Designing a minibinder for SH3 domain-binding glutamic acid-rich-like protein 3

The target is SH3 domain-binding glutamic acid-rich-like protein 3 from Otophysi, possibly just one domain of it: MPIIIYMSSASGSKEIKKQQEAIFRFLDAKHIRYYAKDITLHSFLKAEMREKVGNPSALPPQVFNGSQYCGDYEAFSDAMERRMPLSFFKMDS

The starting binder is: SSSEESDEAIVAYLEAMIEALEEFIATVLKEYSEEDLSSGRRIAQRFIRRYEGSNDSRVRRKIRRLKRLYRRYDRLYERRRRRRRRRERRRHQ

Folding the sequences together gives this model.
């Protein structure tokens, strides 16, 4: 059940950078292992992300647990506000 | 996943992936790693396996293009892997 995050290391958007950092900081703090897929370095990863999300305009960050879609930053932020972050990562069973 | 994309959406995802994989090869003439080629090869194979059963003629045409691209990635990957193994062998002699 690996956590996979599609992200951009060279995003021109400060908002996207902060969103990505918030998710990484949470996972690091909880010692949850994850793998980052950098869509800036490999444009075929951007195409993969959009196909897996089912949205041709999807932007990073996008979070998966294996093949299961967890959500974007908005969903992560909502889960944090509700004190249910492990539910967002599909780790509550 | 039980969710089925429309044939139009599938064609769009395949075209975006093909263009991304072609762009990667065209721009990487210098320095892309064995790992990058492996990723592109694996992703191409996943798209082929997911969509090759389609009855739609446009999807079938895109899958044929993607199969040619997969073979190109596979050849490049195998060449890089063989070169790396020779270097490692010489280094340990």
């Amino acid at each position: 059940m690996p956590i996979i995050i599609y992200m951009s290391s060279a995003s021109g958007s400060k908002e996207i950078k902060k969103q990505q950092e918030a998710i990484f900081r949470f996972l690091d703090a909880k010692h949850i292992r994850y793998y980052a897929k950098d869509i800036t370095l490999h444009s075929f990863l951007k195409a993969e992300m959009r196909e897996k999300v089912g949205n041709p305009s999807a932007l990073p960050p996008q979070v998966f647990n294996g093949s299961q879609y967890c959500g974007d930053y908005e969903a992560f932020s909502d889960a944090m506000e509700r004190r249910m972050p492990l539910s967002f990562f599909k780790m509550d069973s | 996943s039980s969710s089925e994309e429309s044939d139009e959406a599938i064609v769009a995802y395949l075209e975006a992936m093909i263009e991304a994989l072609e762009e990667f090869i065209a721009t990487v003439l210098k320095e892309y790693s064995e790992e990058d080629l492996s990723s592109g090869r694996r992703i191409a194979q996943r798209f082929i396996r997911r969509y090759e059963g389609s009855n739609d003629s446009r999807v079938r045409r895109k899958i044929r293009r993607l199969k040619r691209l997969y073979r190109r990635y596979d050849r490049l990957y195998e060449r890089r892997r063989r070169r790396r193994r020779r270097r490692e062998r010489r280094r340990h002699q």

Every structure and outcome here is a computed prediction of the interface, untested by experiment.

What happens if the starting binder, our first reference, receives A9T, E31G and G40A together? Its Ala9 in the first helix and Glu31 in a loop have no steady contact with the target, while Gly40 in the second helix only grazes the target's Phe44. Computed binding goes up, and this mutant becomes the reference. Thr9 now rests against the target's Pro56 and Ala40 against Phe44; Gly31 makes no lasting contact, and the binder's Met17 loses touch with the target's Ala47. Filling two small gaps probably helps, though no single mutation can claim the credit.

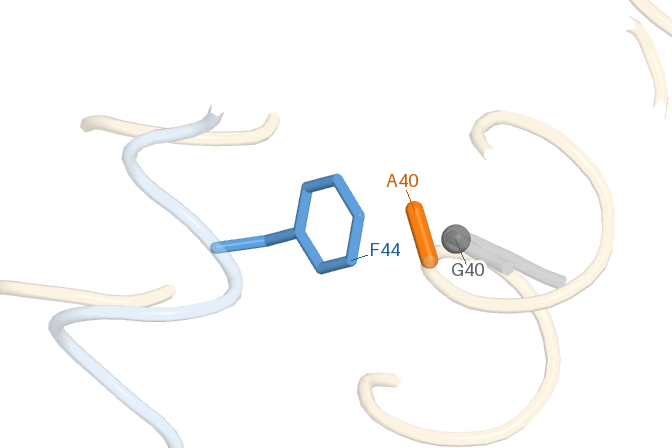
G40A beside the target's Phe44, with the old side chain in gray, the new one in orange and the target in blue. Only one of the repeated predictions is pictured each time, with dashes for its possible hydrogen bonds; the discussion ignores those that don't recur across predictions.

How about A20V, S39L and F47L? The binder's Ala20 lies against the target's Ser43 and Phe44, its Ser39 against Phe44, and its Phe47 against Glu48 and Glu51. The predicted effect is strongly negative, so the reference stays. The mutant cannot be placed on the target with confidence. Two larger side chains may crowd Phe44, or the lost ring may matter more.

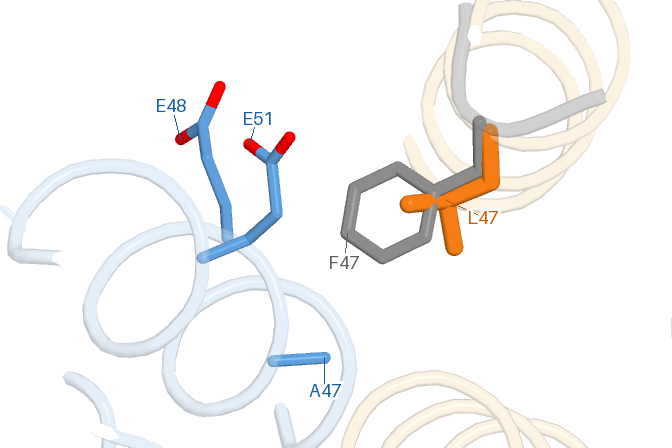
F47L laid onto the reference pose, with the target's Ala47, Glu48 and Glu51.

What does D36L do? Asp36, in the binder's second helix, hydrogen-bonds to the target's His42 and touches both His42 and Phe44. The result is a large predicted gain, and Leu36 is carried forward. It packs against Phe44, while the binder's Glu23 takes up a hydrogen bond to His42, and both Glu23 and Phe24 settle against that histidine. The binder's Ala20 lets go of the target's Ser43. A hydrocarbon is probably a better neighbor for the Phe44 ring than a carboxylate, which is costly to strip of water.

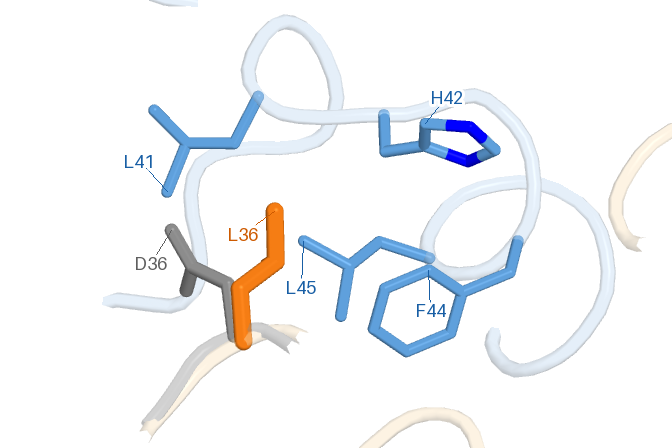
D36L with the target's Leu41, His42, Phe44 and Leu45.

Now what of A40Q, where the binder's alanine sits against the target's Phe44? Computed binding drops sharply, and we keep the alanine. No reliable arrangement of the complex emerges. The space that accepts a methyl group is likely too tight for a long, polar glutamine.

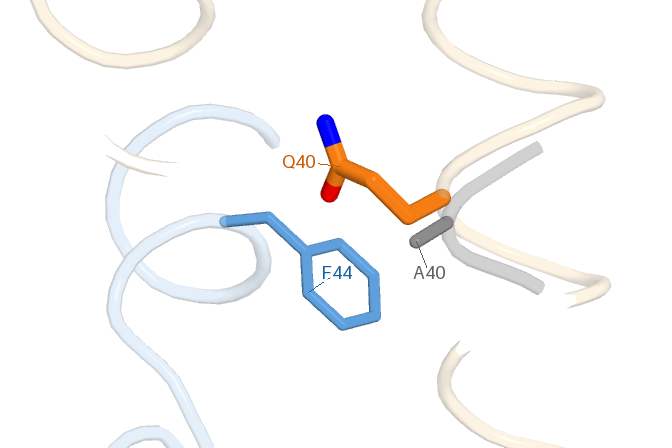
A40Q laid onto the reference pose, next to the target's Phe44.

What follows from F24N in the first helix, where the binder's ring touches the target's His42 and Phe44? This mutant is far inferior by the score and is set aside. Asn24 merely brushes the target's Ser43. The binder's Glu23 loses His42 and its Thr9 loses Pro56, although Met17, Ala20 and Leu36 pick up contacts. A small amide seemingly cannot replace the broad nonpolar face, and the binder sits differently without it.

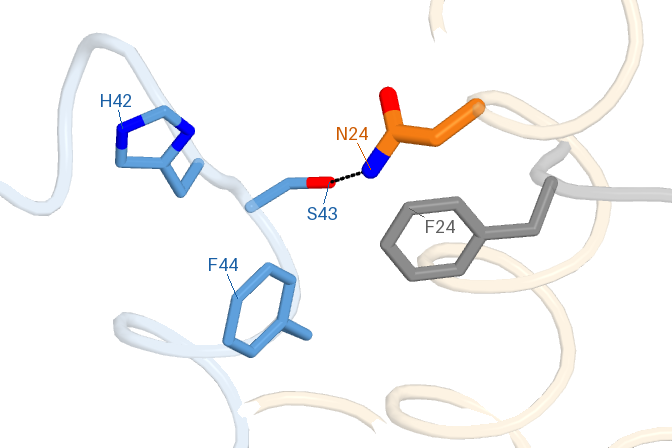
F24N with the target's His42, Ser43 and Phe44.

Suppose we combine A40L, F47M and R50S along the second helix: what then? The binder's Ala40 touches the target's Phe44, its Phe47 covers Glu48 and Glu51, and its Arg50 forms a salt bridge with Glu51. There is a heavy predicted loss, and none of the three is kept. The binder's position becomes uncertain. Crowding at Phe44, a missing ring and a missing positive charge are all plausible causes.

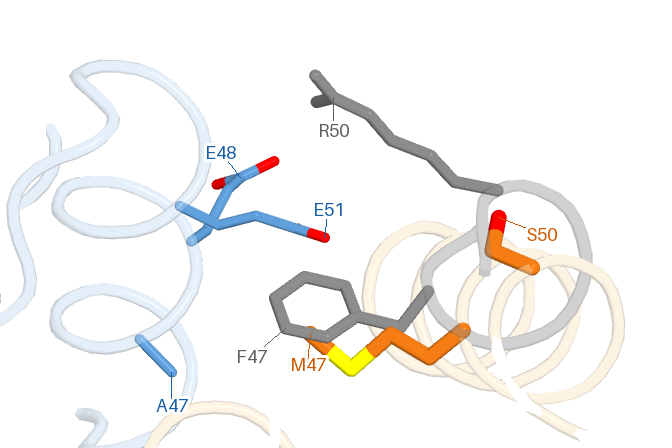
F47M and R50S with the target's Ala47, Glu48 and Glu51.

And F47D alone, replacing the binder ring that lies over the target's Glu48 and Glu51? Computed binding falls a long way, so Phe47 remains. The prediction settles on no dependable complex. The ring presumably packs on the hydrocarbon stems of the glutamates, whereas aspartate offers little surface and brings a negative charge next to two others.

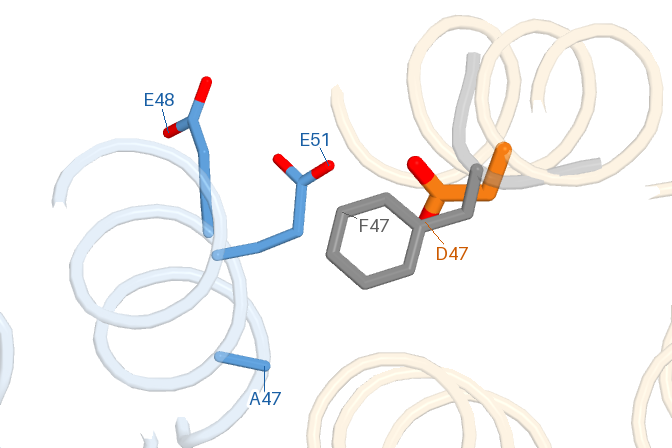
F47D laid onto the reference pose, with the target's Ala47, Glu48 and Glu51.

How does the binder respond to T9M, S39K and Y51N? Its Thr9 touches the target's Pro56, its Ser39 touches Phe44, and its Tyr51 both packs against Glu51 and hydrogen-bonds to it. By the score the mutant is much inferior, and the reference holds. With no trustworthy placement to inspect, we can only suspect that lysine is awkward beside Phe44, that methionine is too long, or that asparagine falls short of Glu51.

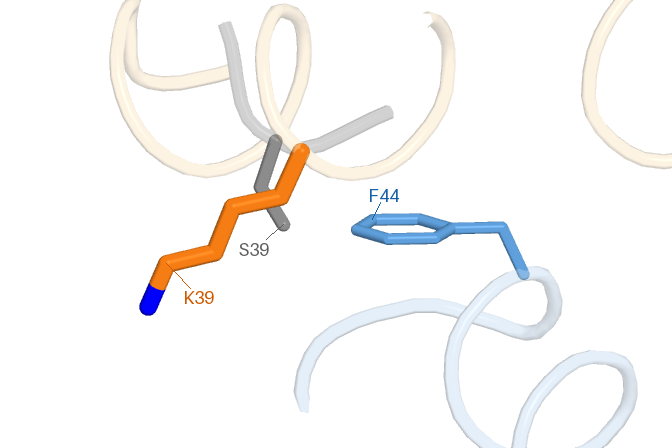
S39K laid onto the reference pose, beside the target's Phe44.

What if the only mutation is Y51H, exchanging the binder's tyrosine at the target's Glu51 for a different polar ring? The predicted effect is very negative, and the tyrosine stays. This complex cannot be modelled with confidence either. Histidine can donate a hydrogen bond, but it is shorter and probably cannot bond and pack as tyrosine does.

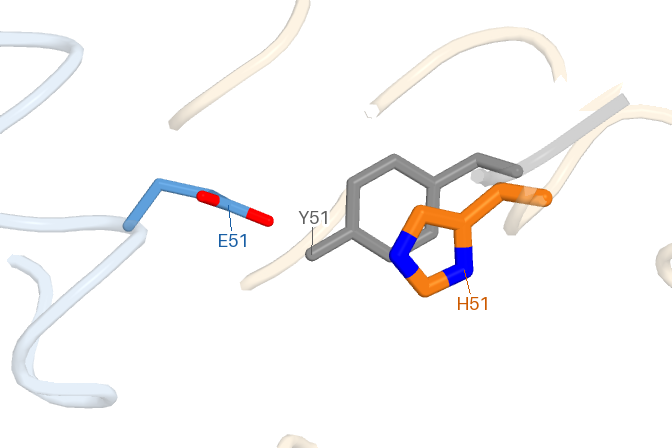
Y51H laid onto the reference pose, with the target's Glu51.

What does one hydroxyl change in F24Y, on the binder ring that meets the target's His42 and Phe44? It brings a large predicted loss and is not adopted. The binder no longer has a well-defined position. Since asparagine also fares poorly here, the site seems to favor a ring that is wholly nonpolar, perhaps with no room or partner for a hydroxyl.

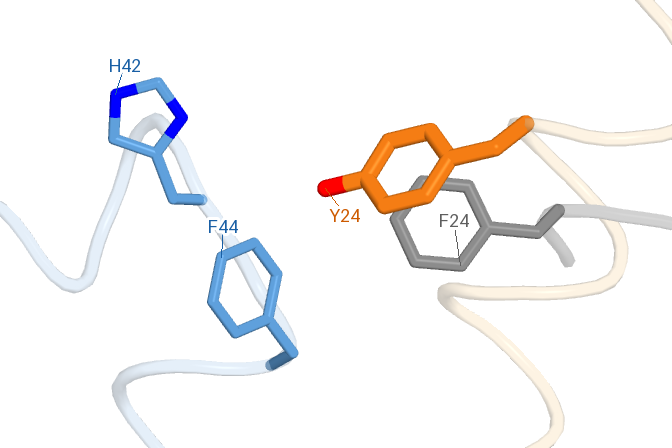
F24Y with the target's His42 and Phe44.

Where does T9Y lead, given that the binder's threonine rests on the target's Pro56? Computed binding goes down steeply, leaving Thr9 in place. Tyr9 still packs on the proline, and the binder's Met17 and Ala20 gain contacts, but its Glu23 and Phe24 both lose the target's His42. The bulky ring may tilt the first helix, so that the cost appears at its other end.

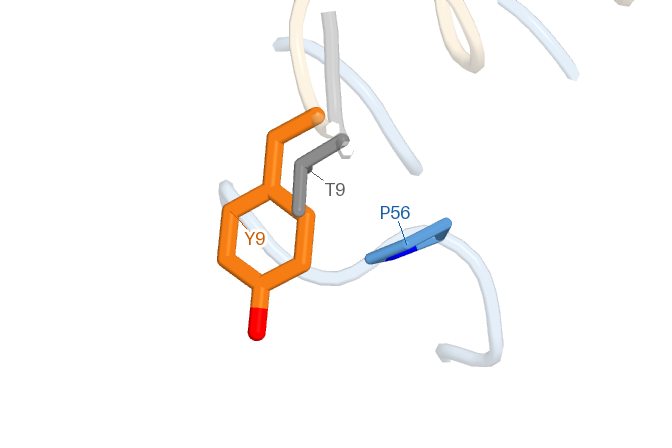
T9Y against the target's Pro56.

What should we expect from A12F, F24D and Y51I? The binder's Ala12 just reaches the target's Pro56, its Phe24 meets His42 and Phe44, and its Tyr51 bonds to Glu51. The mutant ranks far below the reference by the score and is dropped. It yields no convincing bound structure. Positions 24 and 51 have each proved sensitive alone, so we learn little about Phe12.

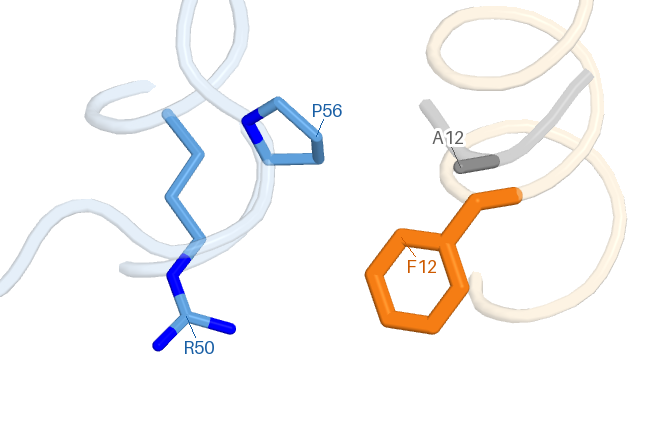
A12F laid onto the reference pose, with the target's Arg50 and Pro56.

How does Y51Q fare, putting a flexible amide where the binder's tyrosine packs and bonds with the target's Glu51? The predicted loss is large, and the reference is unchanged. Again the binder's placement is unreliable. Histidine and glutamine can both donate hydrogen bonds, so tyrosine's advantage likely lies in holding its donor at the end of a long, rigid packing surface.

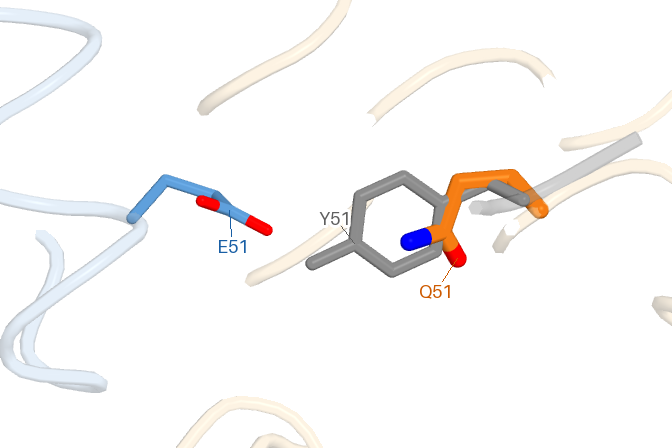
Y51Q laid onto the reference pose, with the target's Glu51.

What comes of A16G, I43V and R50K together? The binder's Ala16 skims the target's Ala47, its Ile43 packs on Phe44 and Glu48, and its Arg50 pairs with Glu51. This mutant is superior by the score and becomes the reference. Gly16 still skims Ala47, Val43 keeps both neighbors and Lys50 keeps the salt bridge, while the binder's Glu23 gives up its hydrogen bond to the target's His42. These contacts do not explain the gain, and we cannot assign it to one mutation.

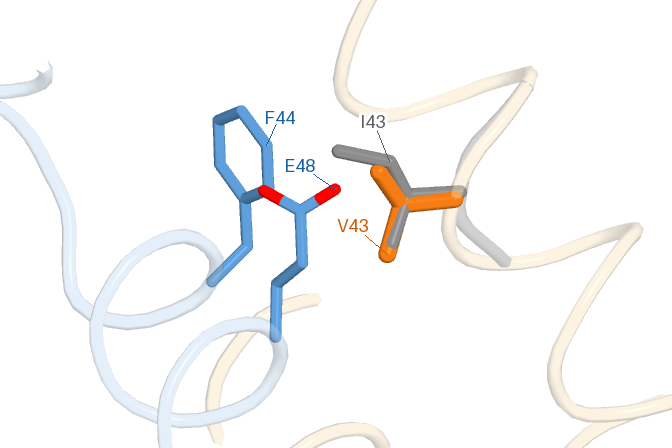
I43V with the target's Phe44 and Glu48.

What about F24A, which trims the binder's ring at the target's His42 and Phe44 to a methyl group? The predicted effect is markedly negative, so Phe24 is retained. Ala24 has no steady contact with the target. The binder's Leu36 leaves Leu41 for His42, and its Met17 and Ala20 find extra contacts. Being nonpolar is apparently not enough: the variants at this position together suggest that phenylalanine's size and shape matter too.

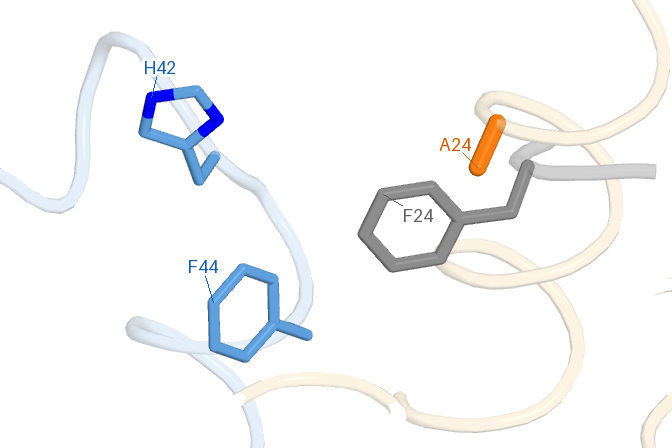
F24A with the target's His42 and Phe44.

How does Y13L play out? Tyr13, in the binder's first helix, packs on the target's Arg50, Glu51, Gly54 and Pro56, and hydrogen-bonds to the backbone of Gly54 and Asn55. Computed binding goes far down, and the tyrosine is kept. Leu13 touches only the target's Ala47 and Glu51. Other contacts shift, with the binder's Glu23 losing its hydrogen bond to Ser43 and its Phe47 moving off Glu48. Leucine probably lacks the reach to anchor the binder at the target's loop, and it has no hydroxyl to offer.

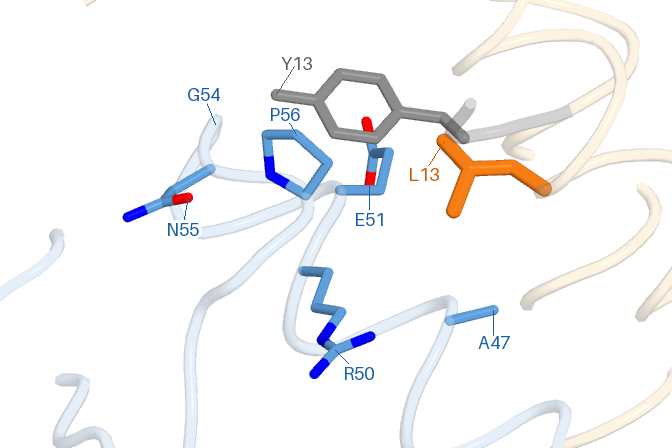
Y13L with the target's Ala47, Arg50, Glu51, Gly54, Asn55 and Pro56.

What happens with Y13F, E23Q and V43F? The binder's Tyr13 holds the loop just described, its Glu23 touches the target's His42 and bonds to Ser43, and its Val43 lies on Phe44 and Glu48. The outcome is a predicted loss, clear but not large, and the reference stands. Phe13 keeps the packing without the backbone hydrogen bonds, and Gln23 keeps Ser43 but leaves His42. Phe43 extends to the target's Glu51, while the binder's Ser39, Phe47 and Tyr51 each lose packing. The milder result than with Y13L suggests that the ring at position 13 is valuable, but the hydroxyl's share cannot be separated from the other mutations.

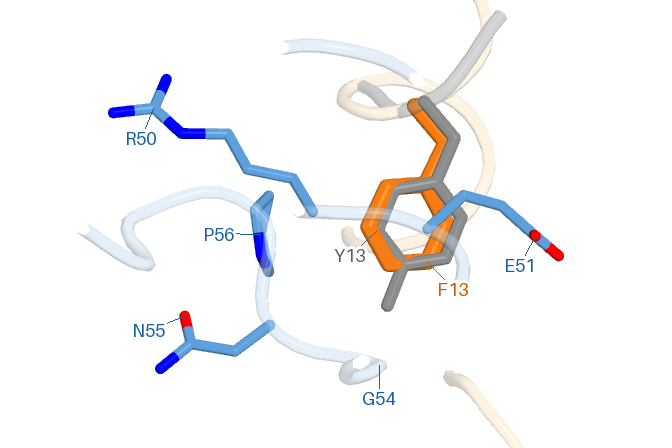
Y13F with the target's Arg50, Glu51, Gly54, Asn55 and Pro56.

And what of A20D, A40P and R46L? The binder's Ala20 and Ala40 both touch the target's Phe44, and its Arg46 forms a salt bridge with Glu48. The mutant is greatly inferior by the score and is discarded. No confident complex is found. A charge beside the aromatic ring, a proline within a helix and a broken salt bridge could each contribute.

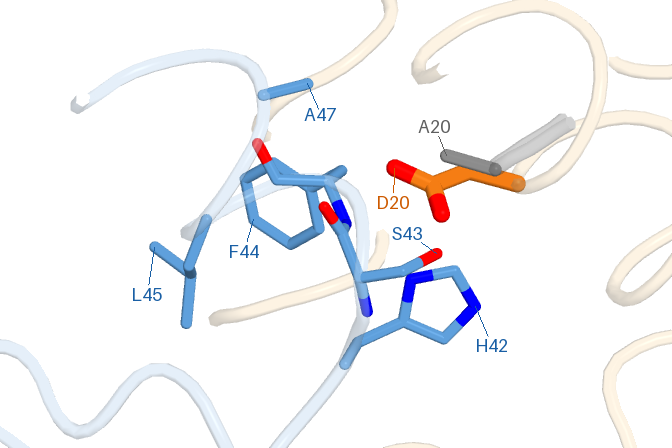
A20D laid onto the reference pose, with the target's His42, Ser43, Phe44, Leu45 and Ala47.

The best design overall carries A9T, A16G, E31G, D36L, G40A, I43V and R50K. It is far superior to the start by the score, and its interface is predicted with confidence: SSSEESDETIVAYLEGMIEALEEFIATVLKGYSEELLSSARRVAQRFIRKYEGSNDSRVRRKIRRLKRLYRRYDRLYERRRRRRRRRERRRHQ

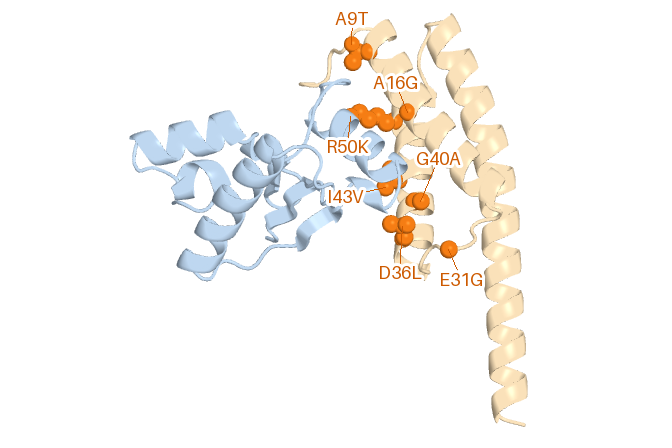
The final complex, with the target in pale blue, the binder in pale orange and the side chains that differ from the start as orange spheres.

So what does this target want from a binder? Above all, the predictions favor a snug, mostly nonpolar pocket around its Phe44. The binder supplies Phe24, which also meets His42, and Leu36, the only mutation to give a large predicted gain on its own. Met17, Val43 and the small Ala20, Ser39 and Ala40 complete the pocket, with Glu23 at the rim bonding to the target's Ser43.

At the target's Glu48 and Glu51, the predictions favor the binder's Phe47 and Tyr51 for packing, with Tyr51 also donating a hydrogen bond and positive side chains at 46 and 50 forming salt bridges. At the loop from Gly54 to Pro56, they favor the binder's Tyr13, supported by the compact Thr9 and Ala12. They argue against bulk at binder positions 9 and 40, against a negative charge beside the target's Phe44 or its glutamates, and against replacing Tyr13, Phe24, Phe47 or Tyr51.